# Designing a nanobody against RraB

The target is the ribonuclease E inhibitor RraB from a Chloroflexota bacterium.

Target sequence: MGWLFRKKPAASGTAAMDSMVLGQLHKAGSDLAQPHEVDNFLYFPDETTARLAADRLRTSSNTVDVAPGAKGRDWCLKAVVVVIPTPQNIAEMRARMEAVAHALKGDYDGWGAPIVPKP

Starting nanobody, numbered sequentially like the target: QVQLQESGGGLVQAGGSLRLSCAASGSTFSVDIMGWYRQAPGKQRELVAHSGRAGITNYADSVKGRFTISRDNAKNTVYLQMNSLKPEDTAVYYCNAAFGLRPPEYDDYWGQGTQVTVSS

A model of the two together, with the target as the first chain:
Amino acid sequence: MGWLFRKKPAASGTAAMDSMVLGQLHKAGSDLAQPHEVDNFLYFPDETTARLAADRLRTSSNTVDVAPGAKGRDWCLKAVVVVIPTPQNIAEMRARMEAVAHALKGDYDGWGAPIVPKP
Amino acid sequence: QVQLQESGGGLVQAGGSLRLSCAASGSTFSVDIMGWYRQAPGKQRELVAHSGRAGITNYADSVKGRFTISRDNAKNTVYLQMNSLKPEDTAVYYCNAAFGLRPPEYDDYWGQGTQVTVSS
């Protein structure tokens, strides 16, 4: 009963999460008009599945790394994509990552990027 | 635990060159950003240069055109070629390696530093 009446914003979700990360980049001094090396994190139940996902993502990613997850029960894939981090570019990138995660029964955990100061 | 091994510091005459190296070991992933900071006596530590995995670089204004950062991702190693050295480049140079862990978290690690002394 109590959780049904929470005051969480109706706009929370993928767009709100992207906006939060973009805001954190800007607050930290990043120039969002410049290309960023955007890290994407996917998790898969085993190494074979993670490496299949990596193969599918290499054609649209600058680098793709696969390693055991921190908990030791899953496998982490980190895909780096160079984009100017507009909301639209981030949404298109996220959609590609989520599609691969869905197709291979993995999870997309989100994205982040290193700071790119003004030139 | 990630460890950073710096090398290449020393004493050089003004106008000379040095090449710094820093290798990161103990990392599960390739390092996201590697670079160099420096601290002269009585001054704040300042960014010199850093490089991302995909080759996006950034330089302090005071070193642009004289210093070149490069990296070998297979070895998790970053290099700083320092040309046309000036006495004001004298400082302890620190390697820094940063990782994105889970958005928006990151971790970073620092080397112990290597002295660069530029005599006039």

Nothing was measured in the laboratory; all structures and effects on binding are a model's predictions.

## The three binding loops

The first mutant changed the binder's Ile56 to Val and Asn58 to Glu in CDR2, and Pro104 to Glu in CDR3. The parent sequence had no reliable pose, so the original residues had no assignable contacts. The model said these mutations left binding about the same. The mutant could not be placed confidently either, and was not kept.

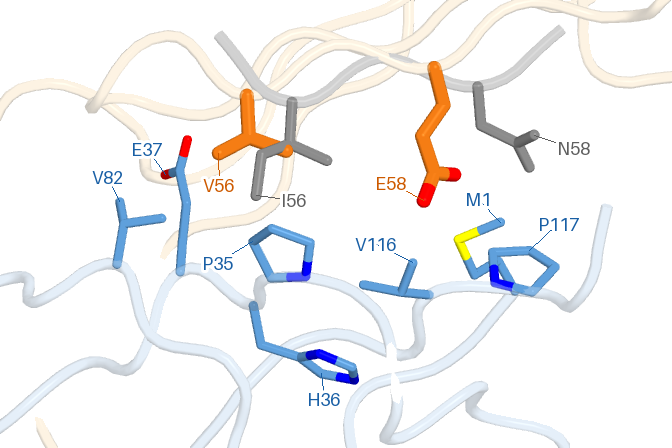
Ile56 to Val and Asn58 to Glu with target Pro35, His36, Glu37 and Val116, showing old side chains in gray, new ones in orange and target residues in blue. Here and below, any dashes link polar atoms that lie close in one sampled model; a bond that most other predictions lack is treated as absent in the text.

Next, Ile56 alone was changed to Gln. Carrying this polar amide, the binder was predicted to bind worse than the parent sequence. No dependable pose emerged to show why.

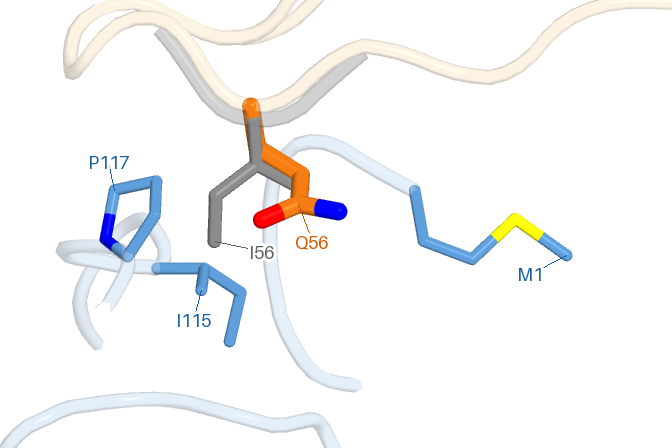
Ile56 to Gln with target Met1, Ile115 and Pro117, the old binder laid onto the new pose.

Its CDR2 neighbor Gly55 was changed to Tyr. Following this mutation, the binder was expected to hold the target less tightly. A large ring might crowd a turn that suits glycine, but the pose was too uncertain to tell.

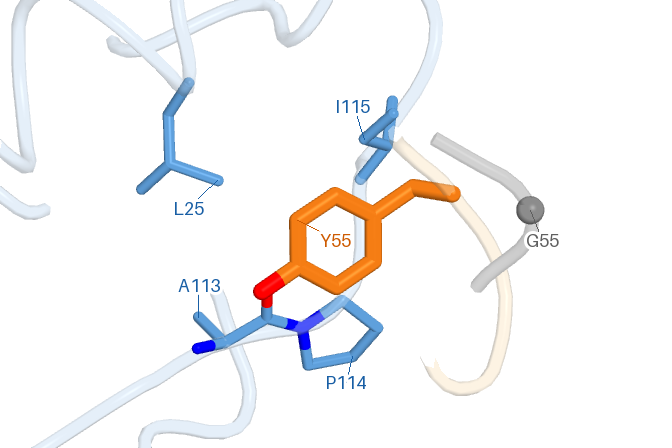
Gly55 to Tyr with target Leu25, Pro114 and Ile115, the old binder laid onto the new pose.

In CDR3, Arg102 to Tyr exchanged a positive charge for an aromatic ring. Under this mutation, predicted affinity moved downward. No trustworthy contacts were available to explain the drop.

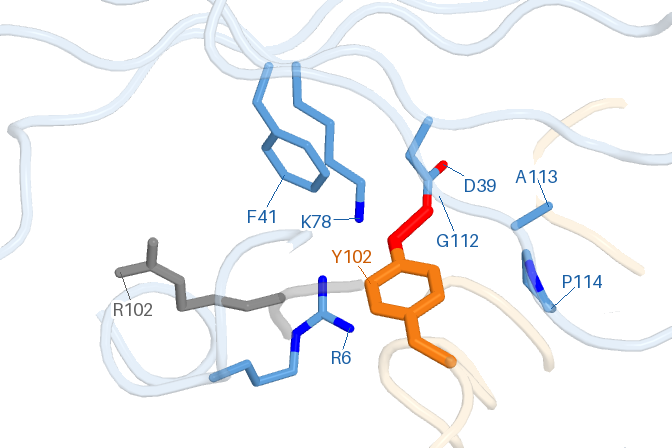
Arg102 to Tyr with target Asp39, Phe41 and Lys78, the old binder laid onto the new pose.

Another mutant combined Phe29 to Lys in CDR1 with Arg53 to Gln and Gly55 to Gln in CDR2. Placed in the parent sequence, these shifted predicted binding unfavorably. The pose remained unsettled, and no single mutation could be blamed.

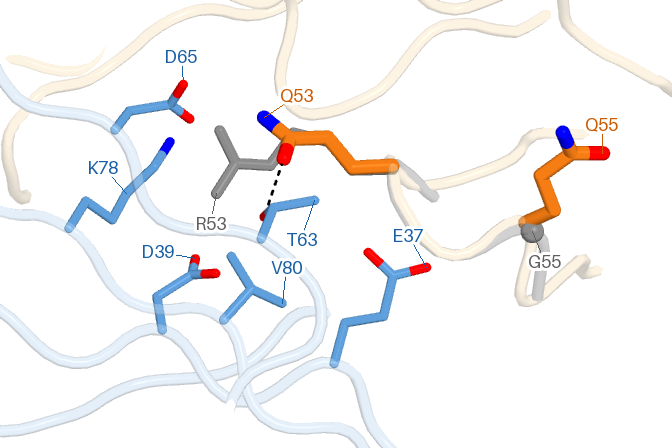
Arg53 to Gln and Gly55 to Gln with target Glu37, Asp65 and Lys78.

Ser30 to Gln and Asp32 to Leu in CDR1 were then paired with Ala54 to Ser in CDR2. The model said the set weakened the interface, again without a credible pose to suggest a cause.

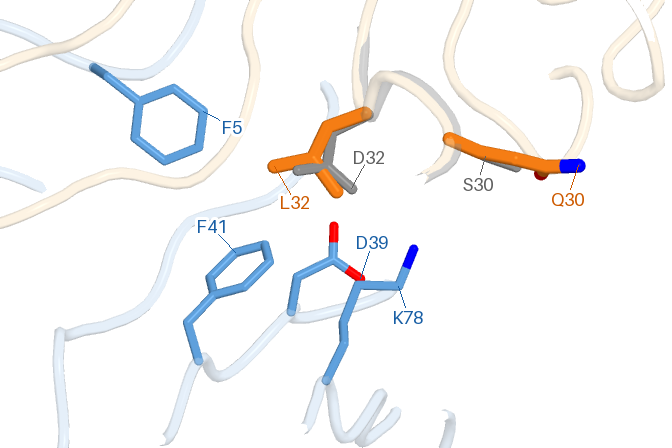
Asp32 to Leu and Ser30 to Gln with target Asp39, Phe41 and Lys78, the old binder laid onto the new pose.

Pro103 to Leu removed a backbone-restraining ring from CDR3. With this mutation, the binder was predicted to bind worse. A looser loop was one possible reason, though the placement was still unreliable. The parent sequence remained the starting design.

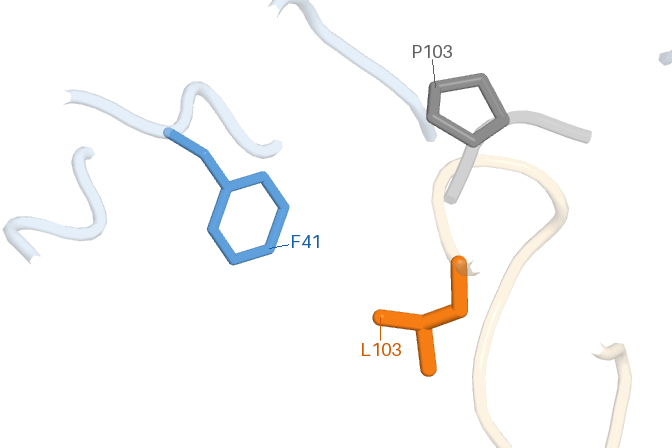
Pro103 to Leu with target Phe41, the old binder laid onto the new pose.

The next mutant changed Thr28 to Ile in CDR1, and Gly100 to Met and Asp108 to Gln in CDR3, all without assignable contacts beforehand. Following these mutations, the binder was expected to bind far more tightly, and it became the parent sequence.

A confident pose now appeared. Binder Met100 lay against Asp39, Phe41, Trp111 and Gly112 on the target's strands, Ile28 rested on target Ala67, and Gln108 made no lasting contact. Methionine's flexible, nonpolar chain plausibly suited this partly aromatic surface, but the gain could be credited only to the three mutations together.

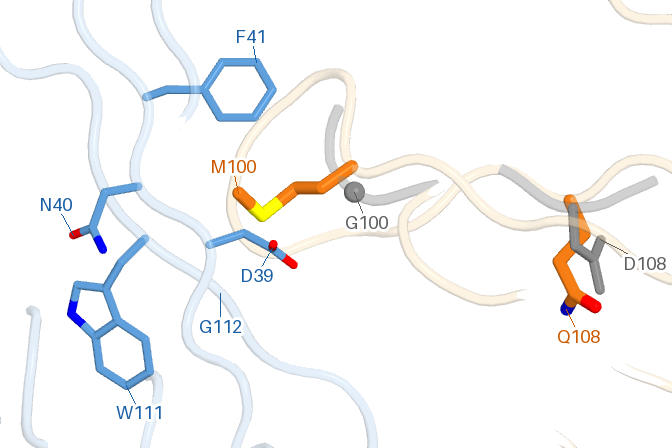
Gly100 to Met and Asp108 to Gln with target Asp39, Phe41, Trp111 and Gly112.

## CDR3 and the surface around target Phe41

Binder Arg102, which had no persistent contact with the target, was changed to Gly. Predicted affinity moved downward. Gly102 only grazed target Phe41 and Tyr43. Elsewhere, binder Pro104 reached target Lys7, while binder Phe29 lost target Val66. These contacts did not clearly explain the result. Arginine may have supported the loop's shape or charge in a way that neither glycine nor tyrosine could.

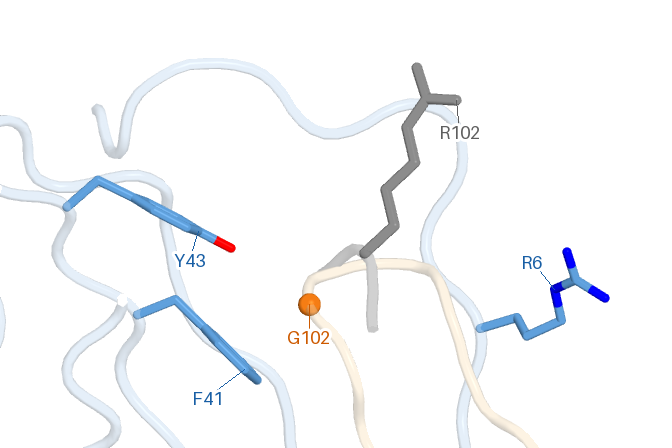
Arg102 to Gly with target Arg6, Phe41 and Tyr43.

Binder Met100, lying against target Asp39, Phe41, Trp111 and Gly112, was shortened to Ala. This shifted predicted binding unfavorably. Of those partners, Ala100 kept only Phe41, and the pose moved: binder Ile28 left target Ala67, and binder Pro103 left target Gly110 and Trp111. This single mutation suggested that methionine's reach anchored the binder, helping residues elsewhere stay seated.

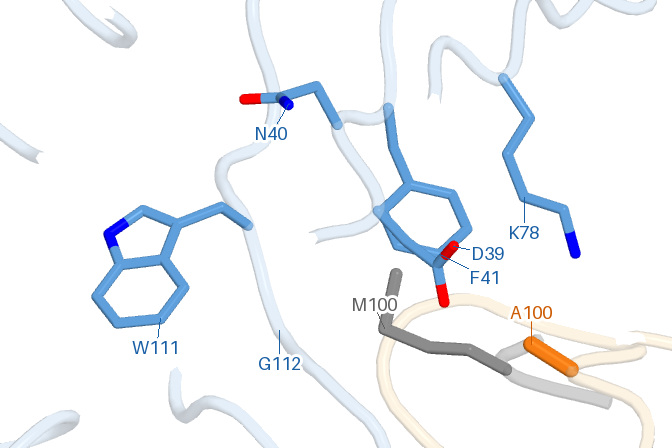
Met100 to Ala with target Asp39, Phe41, Trp111 and Gly112.

## The strands bearing target Glu37, Asp65 and Lys78

One mutant changed Phe29 to Glu, Ala54 to Lys and Tyr106 to Asn. Binder Phe29 had packed against target Asp65, Val66, Ala67, Cys76 and Lys78. Binder Ala54 had touched target Glu37 and Asn62, with a backbone hydrogen bond to Glu37. Binder Tyr106 had hydrogen-bonded to target Asp39 and lain against target Ala113 and Pro114.

The model said these mutations greatly weakened the interface. The pose was no longer reliable. Removing two aromatic rings and putting a long, charged chain at a close contact could each have hurt, but their effects could not be separated.

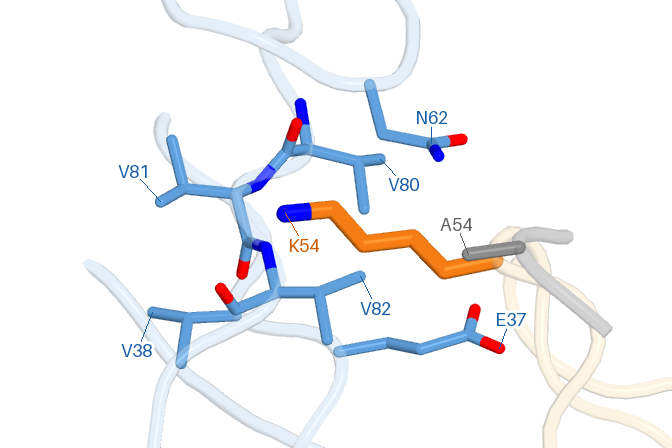
Ala54 to Lys with target Glu37, Asn62 and Val80, the mutant laid onto the earlier design's pose.

Binder Arg53 was changed to Ile. The arginine had formed a salt bridge with target Asp65 and a backbone hydrogen bond to target Glu37, while sitting near the like charge of target Lys78. Carrying Ile53, the binder was predicted to bind better, and it became the parent sequence.

Ile53 kept the backbone bond and packed against target Thr63 and Val80, while binder Ser30 gained a hydrogen bond to Asp65. Nonpolar packing and relief from repulsion probably outweighed the lost salt bridge. A salt bridge can be worth little when a like charge sits beside it.

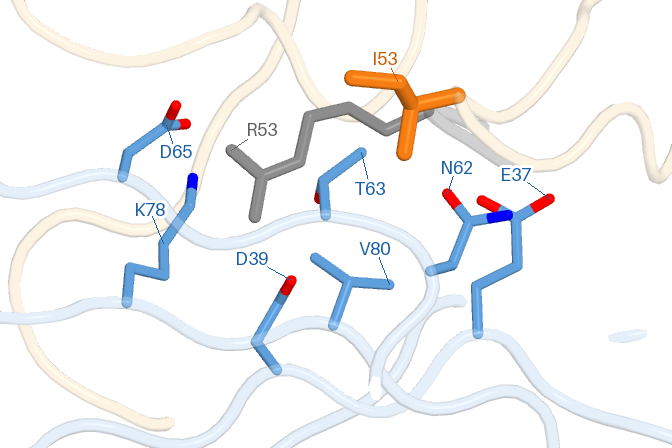
Arg53 to Ile with target Thr63, Asp65, Lys78 and Val80.

Binder Phe99, which only brushed target Lys78, was changed to Tyr. The binder was then expected to bind about as tightly as the parent sequence, and the mutation was not kept. Tyr99 had no stable contact, although binder Met100 gained a backbone hydrogen bond to Lys78. The added hydroxyl apparently found no partner on the target.

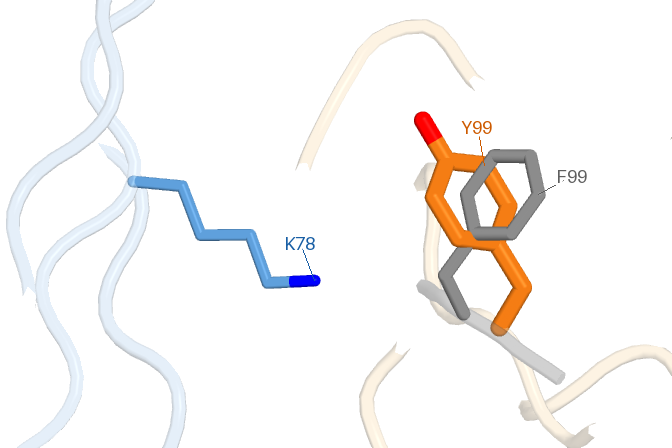
Phe99 to Tyr with target Lys78.

Ile56 to Gln was tried again in the current parent sequence. Here binder Ile56 packed against target Pro35, His36 and Glu37, with a backbone hydrogen bond to Glu37. Under this mutation, predicted affinity fell. Gln56 retained the bond and the packing with Glu37 but lost Pro35 and His36. A branched, nonpolar side chain probably covered those rings better, consistent with both glutamine mutants and with the unchanged result for the mutant containing valine.

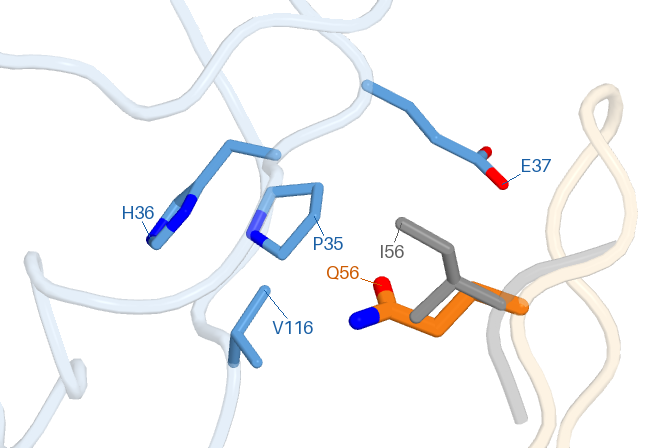
Ile56 to Gln with target Pro35, His36, Glu37 and Val116.

Binder Ile28, by now only lightly touching target Ala67, was trimmed to Val. This left predicted binding about where it was, and the parent sequence kept Ile28. Val28 made the same glancing contact, suggesting that isoleucine's extra carbon contributed little.

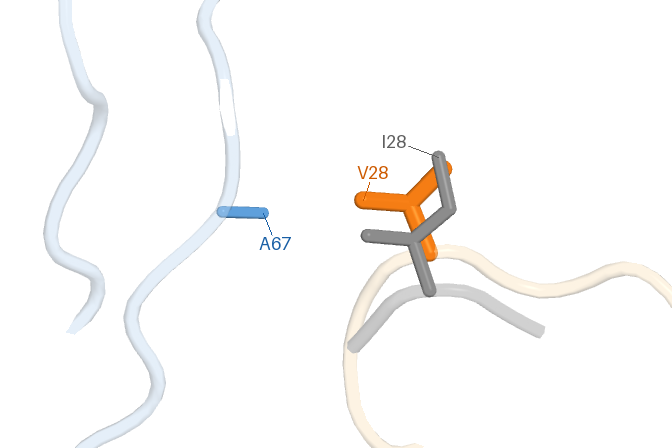
Ile28 to Val with target Ala67.

## The tip of CDR3

Binder Pro104, which made no sustained contact, was changed to Phe. The model said this strengthened the interface, and the mutation was kept.

Phe104 settled among target Phe5, Pro9, Val21, Trp111, Gly112 and Ala113. Binder Met100 gained target Ala113 and a backbone hydrogen bond to target Lys78, and binder Glu105 reached target Lys8. In exchange, binder Phe29 lost target Val66, and binder Tyr106 lost Ala113 and its hydrogen bond to target Asp39. Burying a ring in this hydrophobic site probably outweighed those losses.

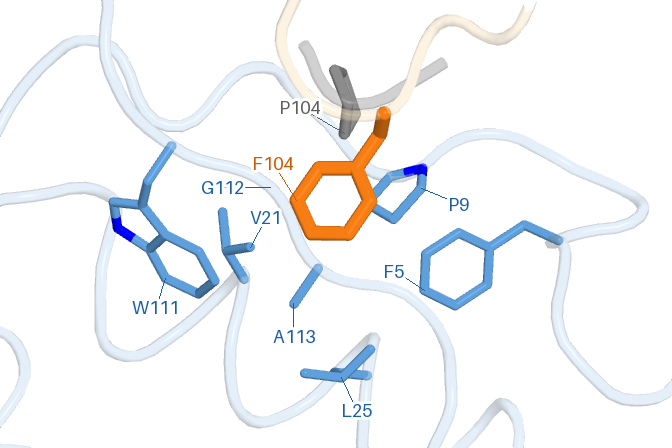
Pro104 to Phe with target Phe5, Pro9, Val21 and Trp111.

## What the predictions favor against RraB

The best design carried Thr28 to Ile, Arg53 to Ile, Gly100 to Met, Pro104 to Phe and Asp108 to Gln. It had a confident modelled interface and was predicted to bind far better than the start.

Final sequence: QVQLQESGGGLVQAGGSLRLSCAASGSIFSVDIMGWYRQAPGKQRELVAHSGIAGITNYADSVKGRFTISRDNAKNTVYLQMNSLKPEDTAVYYCNAAFMLRPFEYDQYWGQGTQVTVSS

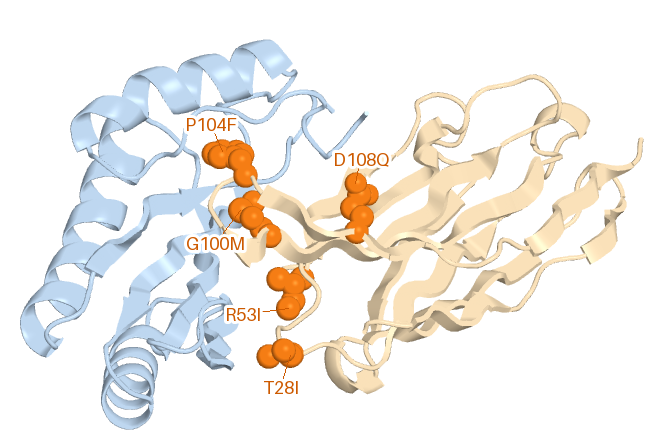
The final complex, with the target pale blue, the binder pale orange and side chains that differ from the start as orange spheres.

The predictions favored nonpolar side chains shaped to their sites. Binder position 100 needed a long one, such as methionine, across target Phe41 and Gly112. Position 104 favored an aromatic ring among target Phe5, Val21 and Trp111. Positions 53 and 56 favored isoleucine, beside target Thr63 and Pro35 respectively, while the backbone of binder residues 53 to 56 hydrogen-bonded to target Glu37.

Other contacts were modelled but not tested singly. Binder Phe29 covered target Ala67 and Cys76, Ser30 hydrogen-bonded to target Asp65, and Asp32 paired with target Lys78, though close to the like charge of target Asp39. Target Trp3 met binder Ile33, Tyr37, Leu47, His50 and Ala98. Binder positions 28 and 99 tolerated conservative swaps.

The predictions argued for keeping binder Gly55, Arg102 and Pro103. They disfavored shortening Met100, putting glutamine at position 56, placing a positive charge at position 53 near target Lys78, and replacing Phe29, Ala54 and Tyr106 together with charged or polar residues.